Designing a minibinder against a Spirochaetota HPr domain

How can a small helical protein cover a patch of exposed hydrocarbon while satisfying the charges around it? That is the problem posed by this HPr domain-containing protein from Spirochaetota.

Target sequence: MVKGTARVTNTKGIHARPSAEIALFAKSVKSTIVLNYDGKTSNPINVLQTIVLEMFEGSEIEIVVTGEDEVEVLEKMKMLISKKYDFA

Starting binder, 94 residues: SNIFELVEMAKNMGDDKKAQLDFMVEFAKYLVKKRGGDEEFARMLDEVAKIESFREKGRRLMEVMKEVVRKHPNEARLVHFLDLLRFVLGELMN

Computed backbone of the complex, before any changes:
């Protein structure tokens, strides 16, 4: 089990495109992923489980990963959450 | 429904489109109540929840969410999460 944090830096927050990329990645790995924010916990395996976290710009997200590839998965999740998707 | 009930709904939906739509109706209702929507819209969403037809429920939910955004364009967080929900609904109804 590994833990890390990431901050949402995208000015539009975690909208449709970031949410879809995160879900696609989460479905592709064998590790279990847990996101914690604002007293809420979810698995990012689909967009609707991510939306309940109500993440927006500046949100600090805790990422907990458990599995054989947990280190690589944690680093990828940090990148996907913190990535800038600025299109306007 | 409170946010913790919504978290549990989201965990249990899987790929069940009807469950996903029911969740979206409840989450829209939660957003309207929490983030500055009108009580009128909360009542409209209660009526949407009673619709049995999957296609009609989805169509009506889309209409109500569009109207909420139109009437509350300056409620930034309400608009943000409703726009995300409308995107997912569009994908679900394809």
């Amino acid at each position: 089990m590994v833990k890390g944090t990431a901050r949402v830096t995208n000015t539009k927050g975690i909208h449709a495109r970031p949410s879809a990329e995160i879900a696609l990645f989460a479905k592709s790995v064998k590790s279990t992923i847990v996101l914690n924010y604002d007293g809420k916990t979810s698995n990012p395996i689909n967009v609707l489980q991510t939306i309940v976290l109500e993440m927006f710009e500046g949100s600090e997200i805790e990422i907990v990963v458990t599995g054989e590839d947990e280190v690589e998965v944690l680093e990828k999740m940090k990148m996907l959450i913190s990535k800038k998707y600025d299109f306007a | 429904s409170n946010i913790f009930e919504l978290v549990e709904m989201a965990k249990n939906m899987g790929d069940d489109k009807k469950a996903q739509l029911d969740f979206m109706v409840e989450f829209a209702k939660y957003l309207v109540k929490k983030r500055g929507g009108d009580e009128e819209f909360a009542r409209m969403l209660d009526e949407v929840a009673k619709i049995e037809s999957f296609r009609e429920k989805g169509r009506r939910l889309m209409e109500v969410m569009k109207e909420v955004v139109r009437k509350h364009p300056n409620e930034a967080r309400l608009v943000h999460f409703l726009d995300l929900l409308r995107f997912v609904l569009g994908e679900l109804m394809n």

The target's Val47, Leu48, Ile51 and Val52 form a nonpolar helical surface. Nearby lie Ala16, Lys40 on a strand, and the loop residues Lys12, His15, Glu54 and Phe56. The binder meets them with helices 1, 2 and 5.

All structures and outcomes here are computed, and none has been tested by experiment. Each variant is built on the best design so far, the incumbent, and compared with it. Substitutions always refer to the binder.

Problem: What does F23Y+L85V+F87Y do to the starting design?

Solution: The variant ranks far worse and is dropped. Originally, binder Phe23 lies against target Leu48, Ile51 and Val52, Leu85 against Ile51, and Phe87 against Ala16. Adding hydroxyls and shortening the leucine may spoil this nonpolar fit, but the variant cannot be placed reliably on the target, so its contacts are unknown.

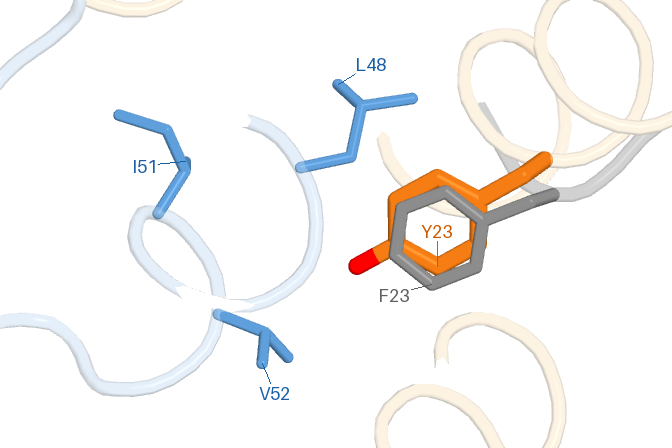
F23Y near target Leu48, Ile51 and Val52, with the old side chain gray, the new one orange and target residues blue. Only one of the repeated predictions is pictured each time, with dashes for its possible hydrogen bonds; the text follows the consensus of the predictions, so the two can differ.

Problem: How does F4Y+R35Y, in helices 1 and 2, fare?

Solution: Predicted affinity rises, and this becomes the incumbent. Binder Tyr35 hydrogen-bonds to target Glu54 in place of the arginine's salt bridge, while Tyr4, like the phenylalanine before it, only grazes the region of target Gly39 and Lys40. A neutral donor seems acceptable at 35, though either substitution could supply the gain.

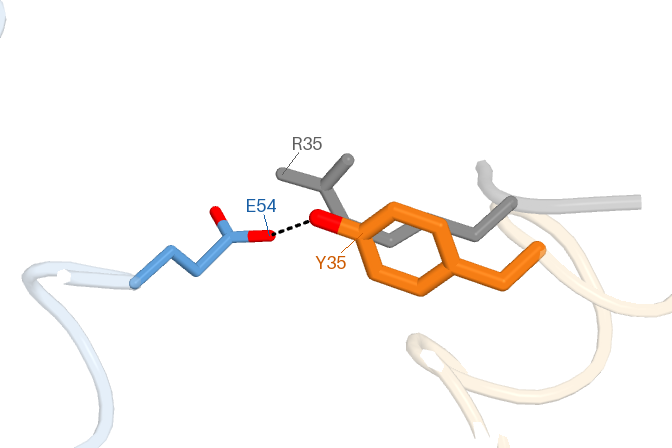
R35Y beside target Glu54.

Problem: What follows from F27A+L85I?

Solution: The predicted effect is strongly negative, and the incumbent stays. Binder Phe27 covers target Ile51 and Val52, whereas alanine makes no lasting contact, and binder Phe23 also loses Ile51. Ile85 still meets Ile51 as leucine does, so the missing ring is the likelier cause.

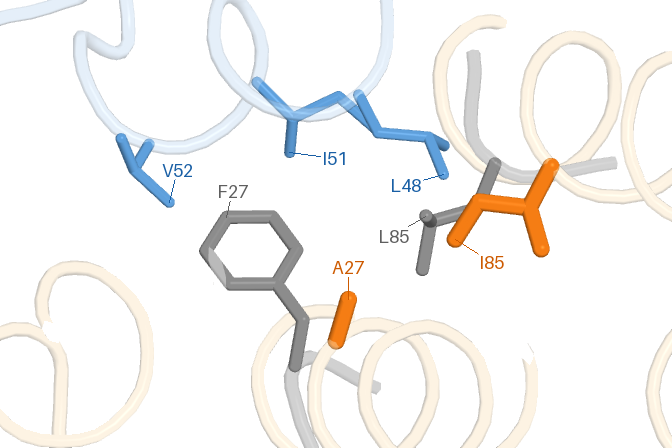
L85I and F27A with target Leu48, Ile51 and Val52.

Problem: Does G36A, in helix 2, make a difference?

Solution: It ranks better and is carried forward. Neither residue holds a contact with the target, so the interface offers no explanation. Alanine favors helices more than glycine does and may steady the binder next to its Tyr35.

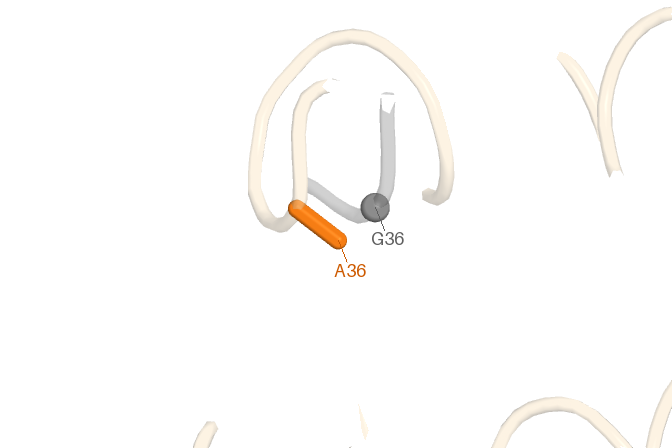
G36A, with no target residue close enough to draw.

Problem: What about M13L+F27Y, in helices 1 and 2?

Solution: Predicted affinity falls sharply, and both are discarded. Binder Leu13 keeps methionine's contact with target Leu48. Tyr27 stays on target Ile51 and Val52 and adds a hydrogen bond to the Ile51 backbone, but binder Phe23 loses Ile51 and Phe81 loses target Met55. The hydroxyl may disturb the surrounding packing, although M13L could also contribute.

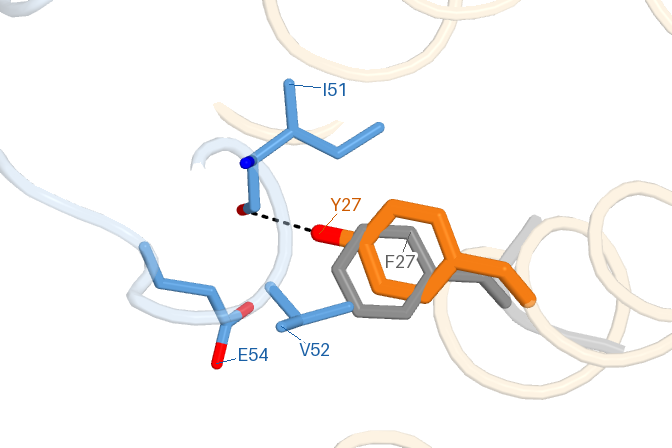
F27Y with target Ile51, Val52 and Glu54.

Problem: How does Q20H+L31V+F81I compare?

Solution: It ranks worse and is set aside. Binder His20 touches target Leu48 as glutamine does, Val31 gives up a faint contact with target Glu54, and position 81 shifts from target Glu54 and Met55 to Ile51 and Phe56. Binder Tyr30 loses its hydrogen bond and packing with Glu54, so poorer coverage of that carboxylate is a plausible cost.

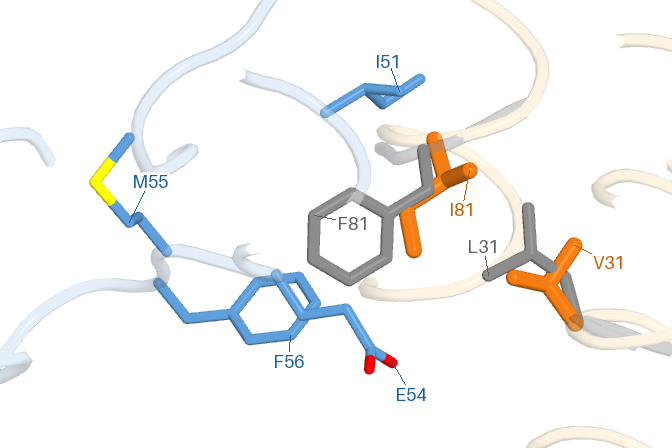
F81I and L31V with target Ile51, Glu54, Met55 and Phe56.

Problem: What happens with K11H+H80E, in helices 1 and 5?

Solution: The predicted effect is large and negative, leaving the incumbent in place. Binder His11 hydrogen-bonds to target Gln49 and the Thr41 backbone, which lysine only brushes. However, binder His80 lies along target Lys12, Gly13 and Ile14 and bonds to the Lys12 backbone, while Glu80 hardly reaches that loop. Losing the ring's fit may outweigh the new bonds.

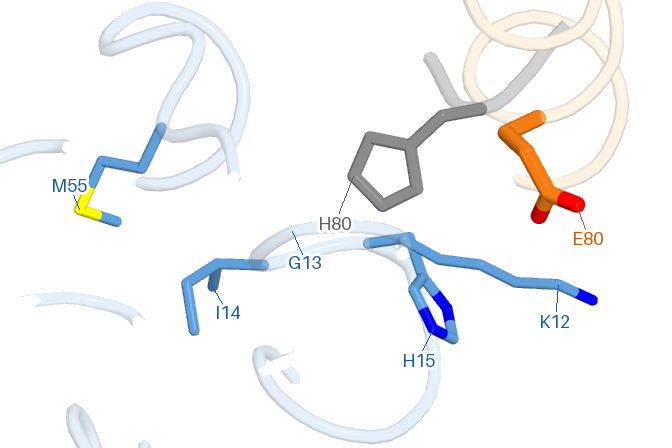
H80E with target Lys12, Gly13, Ile14, His15 and Met55.

Problem: What is the effect of R86M, in helix 5?

Solution: Predicted affinity falls, so arginine stays. Neither side chain engages the target. Elsewhere, binder Ile3 gains target Lys40 and Phe81 loses target Met55, but these shifts do not clearly explain the result.

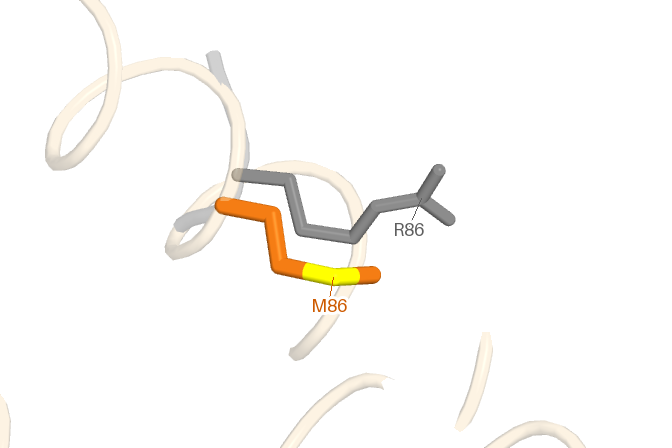
R86M, with no target residue in drawing range.

Problem: How does helix 5 respond to L84A+L85I+F87A?

Solution: The predicted effect is positive, and the variant takes over as incumbent. Binder Ala84 retains target Ala16 and Ile51 but gives up His15, Ile85 now only skims Ile51, and Ala87 loses the ring's contacts with target Ala16 and Ala20. Binder Tyr35 gains target Phe56, although His80 loses its backbone bond. Less bulk may let the helix settle differently, but no substitution can be credited alone.

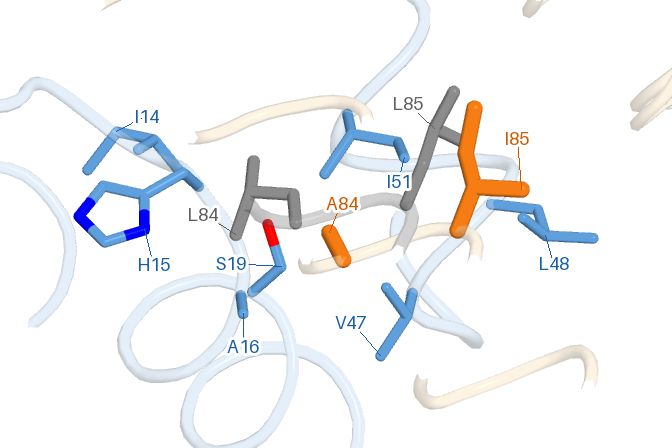
L84A and L85I with target residues including His15, Ala16, Val47 and Ile51.

Problem: Does N94Q, at the binder's C-terminus, matter?

Solution: The predicted effect is about neutral, and it is not kept. Neither amide has a persistent contact with the target, which fits the outcome.

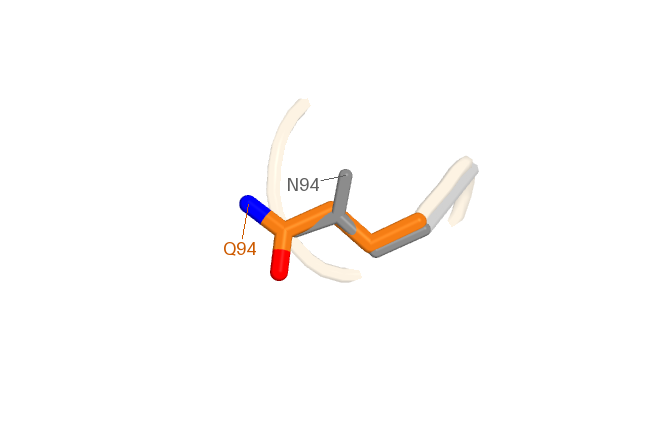
N94Q, with no target residue near enough to show.

Problem: What comes of E67M+N74K+I85L?

Solution: The variant ranks much worse and is abandoned. Binder positions 67, in helix 4, and 74, in a loop, engage the target neither before nor after, and Leu85 loses isoleucine's light touch on target Ile51. Binder Tyr35 and Phe81 both lose target Phe56, which suggests an indirect change in how the helices sit.

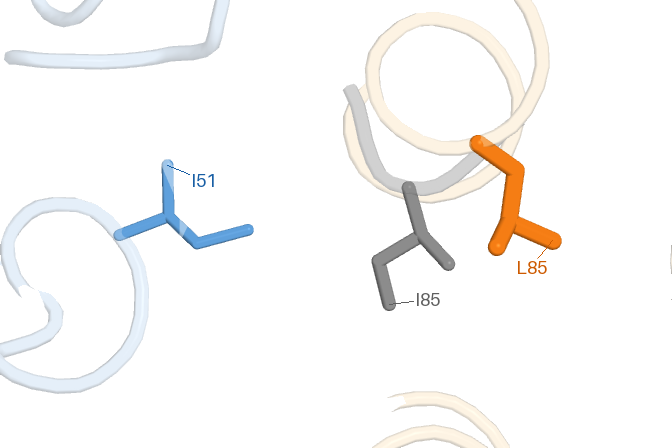
I85L beside target Ile51.

Problem: How does I3F+Y35K+V88M, spanning three helices, fare?

Solution: Predicted affinity falls steeply, and the incumbent holds. In the incumbent, binder Ile3 lightly touches target Lys40, Val52 and Glu54, Tyr35 engages Glu54 and Phe56, and Val88 rests on Val47 and Leu48. Crowding at 3 or 88, or loss of the ring at 35, could be responsible, but no dependable model of the complex emerges to distinguish them.

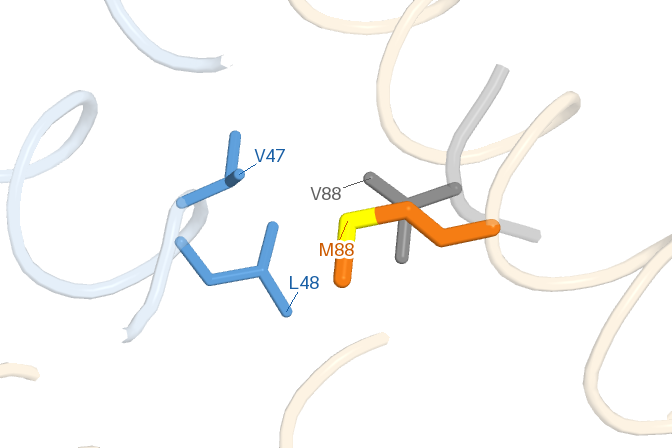
V88M with target Val47 and Leu48.

Problem: What does V7D+F23W do?

Solution: It ranks far worse and is not adopted. Binder Asp7 keeps valine's contacts with target Lys40 and Val52 and adds a hydrogen bond to the Thr41 backbone. Trp23 covers target Leu48 and Val52 as phenylalanine does. With the partners so similar, the cost may lie in burying a charge against Val52 or in accommodating the larger ring.

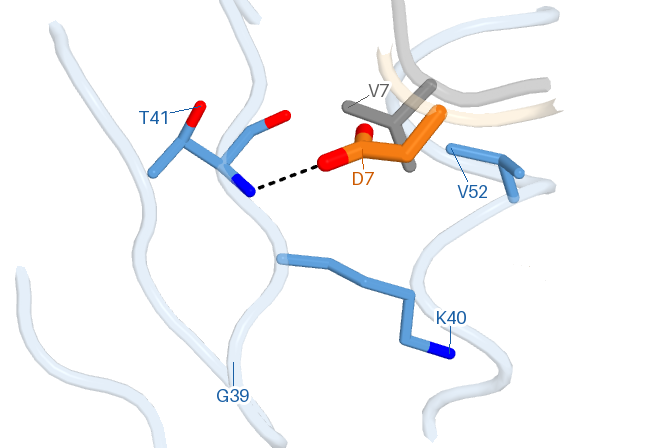
V7D with target Gly39, Lys40, Thr41 and Val52.

Problem: What is the result of R77K+F81L, in helix 5?

Solution: Predicted affinity rises, making this the incumbent. Binder Lys77 lies against target Phe56 as arginine does, and Leu81 keeps target Ile51 and Phe56 while releasing Glu54. Leucine may fit the nonpolar neighbors without crowding the carboxylate. The substitutions are not separated, however, and isoleucine reaches the same partners in an earlier, worse-ranked variant.

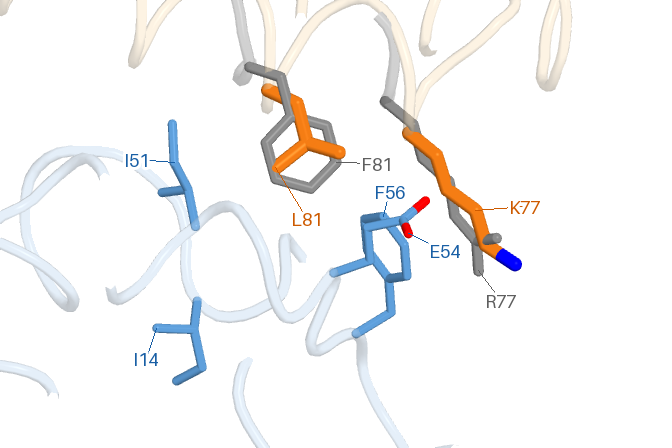
F81L and R77K with target Ile14, Ile51, Glu54 and Phe56.

Problem: How does F23L+K77Q compare?

Solution: The predicted effect is strongly negative, so neither is retained. Binder Leu23 keeps target Leu48 but loses the ring's contact with Val52. Gln77 still meets target Phe56, without lysine's positive charge. Either thinner nonpolar coverage or the lost charge could explain the drop.

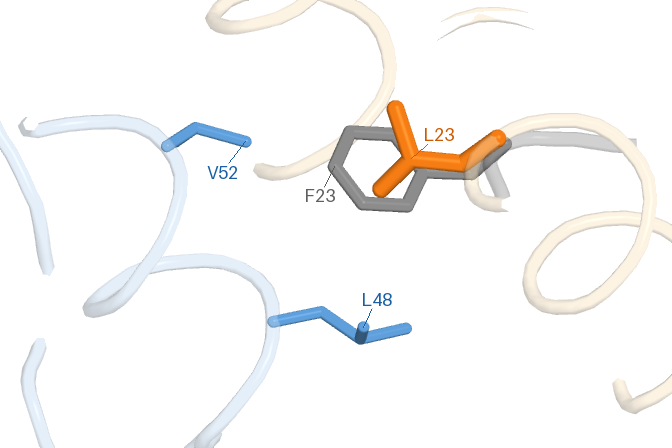
F23L with target Leu48 and Val52.

Problem: What happens with F27Y+Y35L+K77R?

Solution: It ranks far worse, and the incumbent stands. Binder Tyr27 and Arg77 keep their packing partners and add a hydrogen bond and a salt bridge, respectively, to target Glu54. Yet Leu35 loses tyrosine's hold on Glu54 and Phe56, and binder Tyr30 also lets go of Glu54. The new partners for this carboxylate apparently do not make up for the old ones.

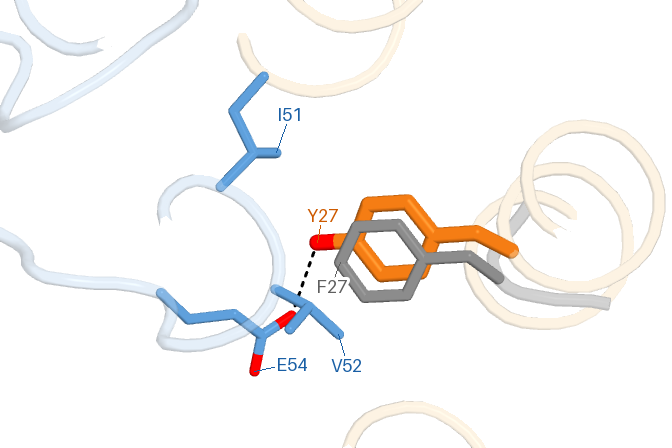
F27Y near target Ile51, Val52 and Glu54.

The best design overall carries F4Y+R35Y+G36A+R77K+F81L+L84A+L85I+F87A. It ranks far better than the start, with a confidently predicted interface.

Final binder: SNIYELVEMAKNMGDDKKAQLDFMVEFAKYLVKKYAGDEEFARMLDEVAKIESFREKGRRLMEVMKEVVRKHPNEAKLVHLLDAIRAVLGELMN

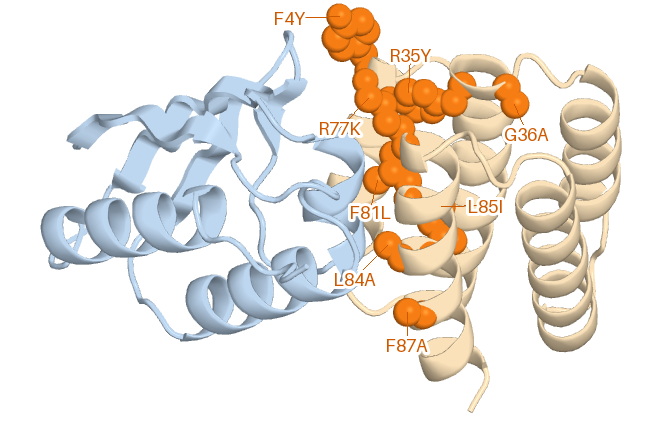
The final complex, with the target pale blue, the binder pale orange and side chains that differ from the start as orange spheres.

What does this target want? The predictions favor nonpolar cover for its Val47, Leu48, Ile51 and Val52, supplied by binder Phe23 and Phe27 with Val7, Met13, Met24 and Val88 around them. At target Glu54 they favor the hydrogen bonds of binder Tyr30 and Tyr35 and the salt bridge of Lys34. Binder Tyr35, Lys77 and Leu81 cover target Phe56, His80 meets target Lys12, and a small Ala84 suffices against target Ala16 and Ile51. Away from the interface, they prefer alanine to glycine at binder position 36 and arginine to methionine at 86.

The predictions disfavor variants that replace either phenylalanine, put an acid at binder position 7 or 80, or give up Tyr35 for lysine or leucine, although each of these changes comes with other substitutions. An extra hydrogen bond is not enough to raise predicted affinity when the packing around it suffers.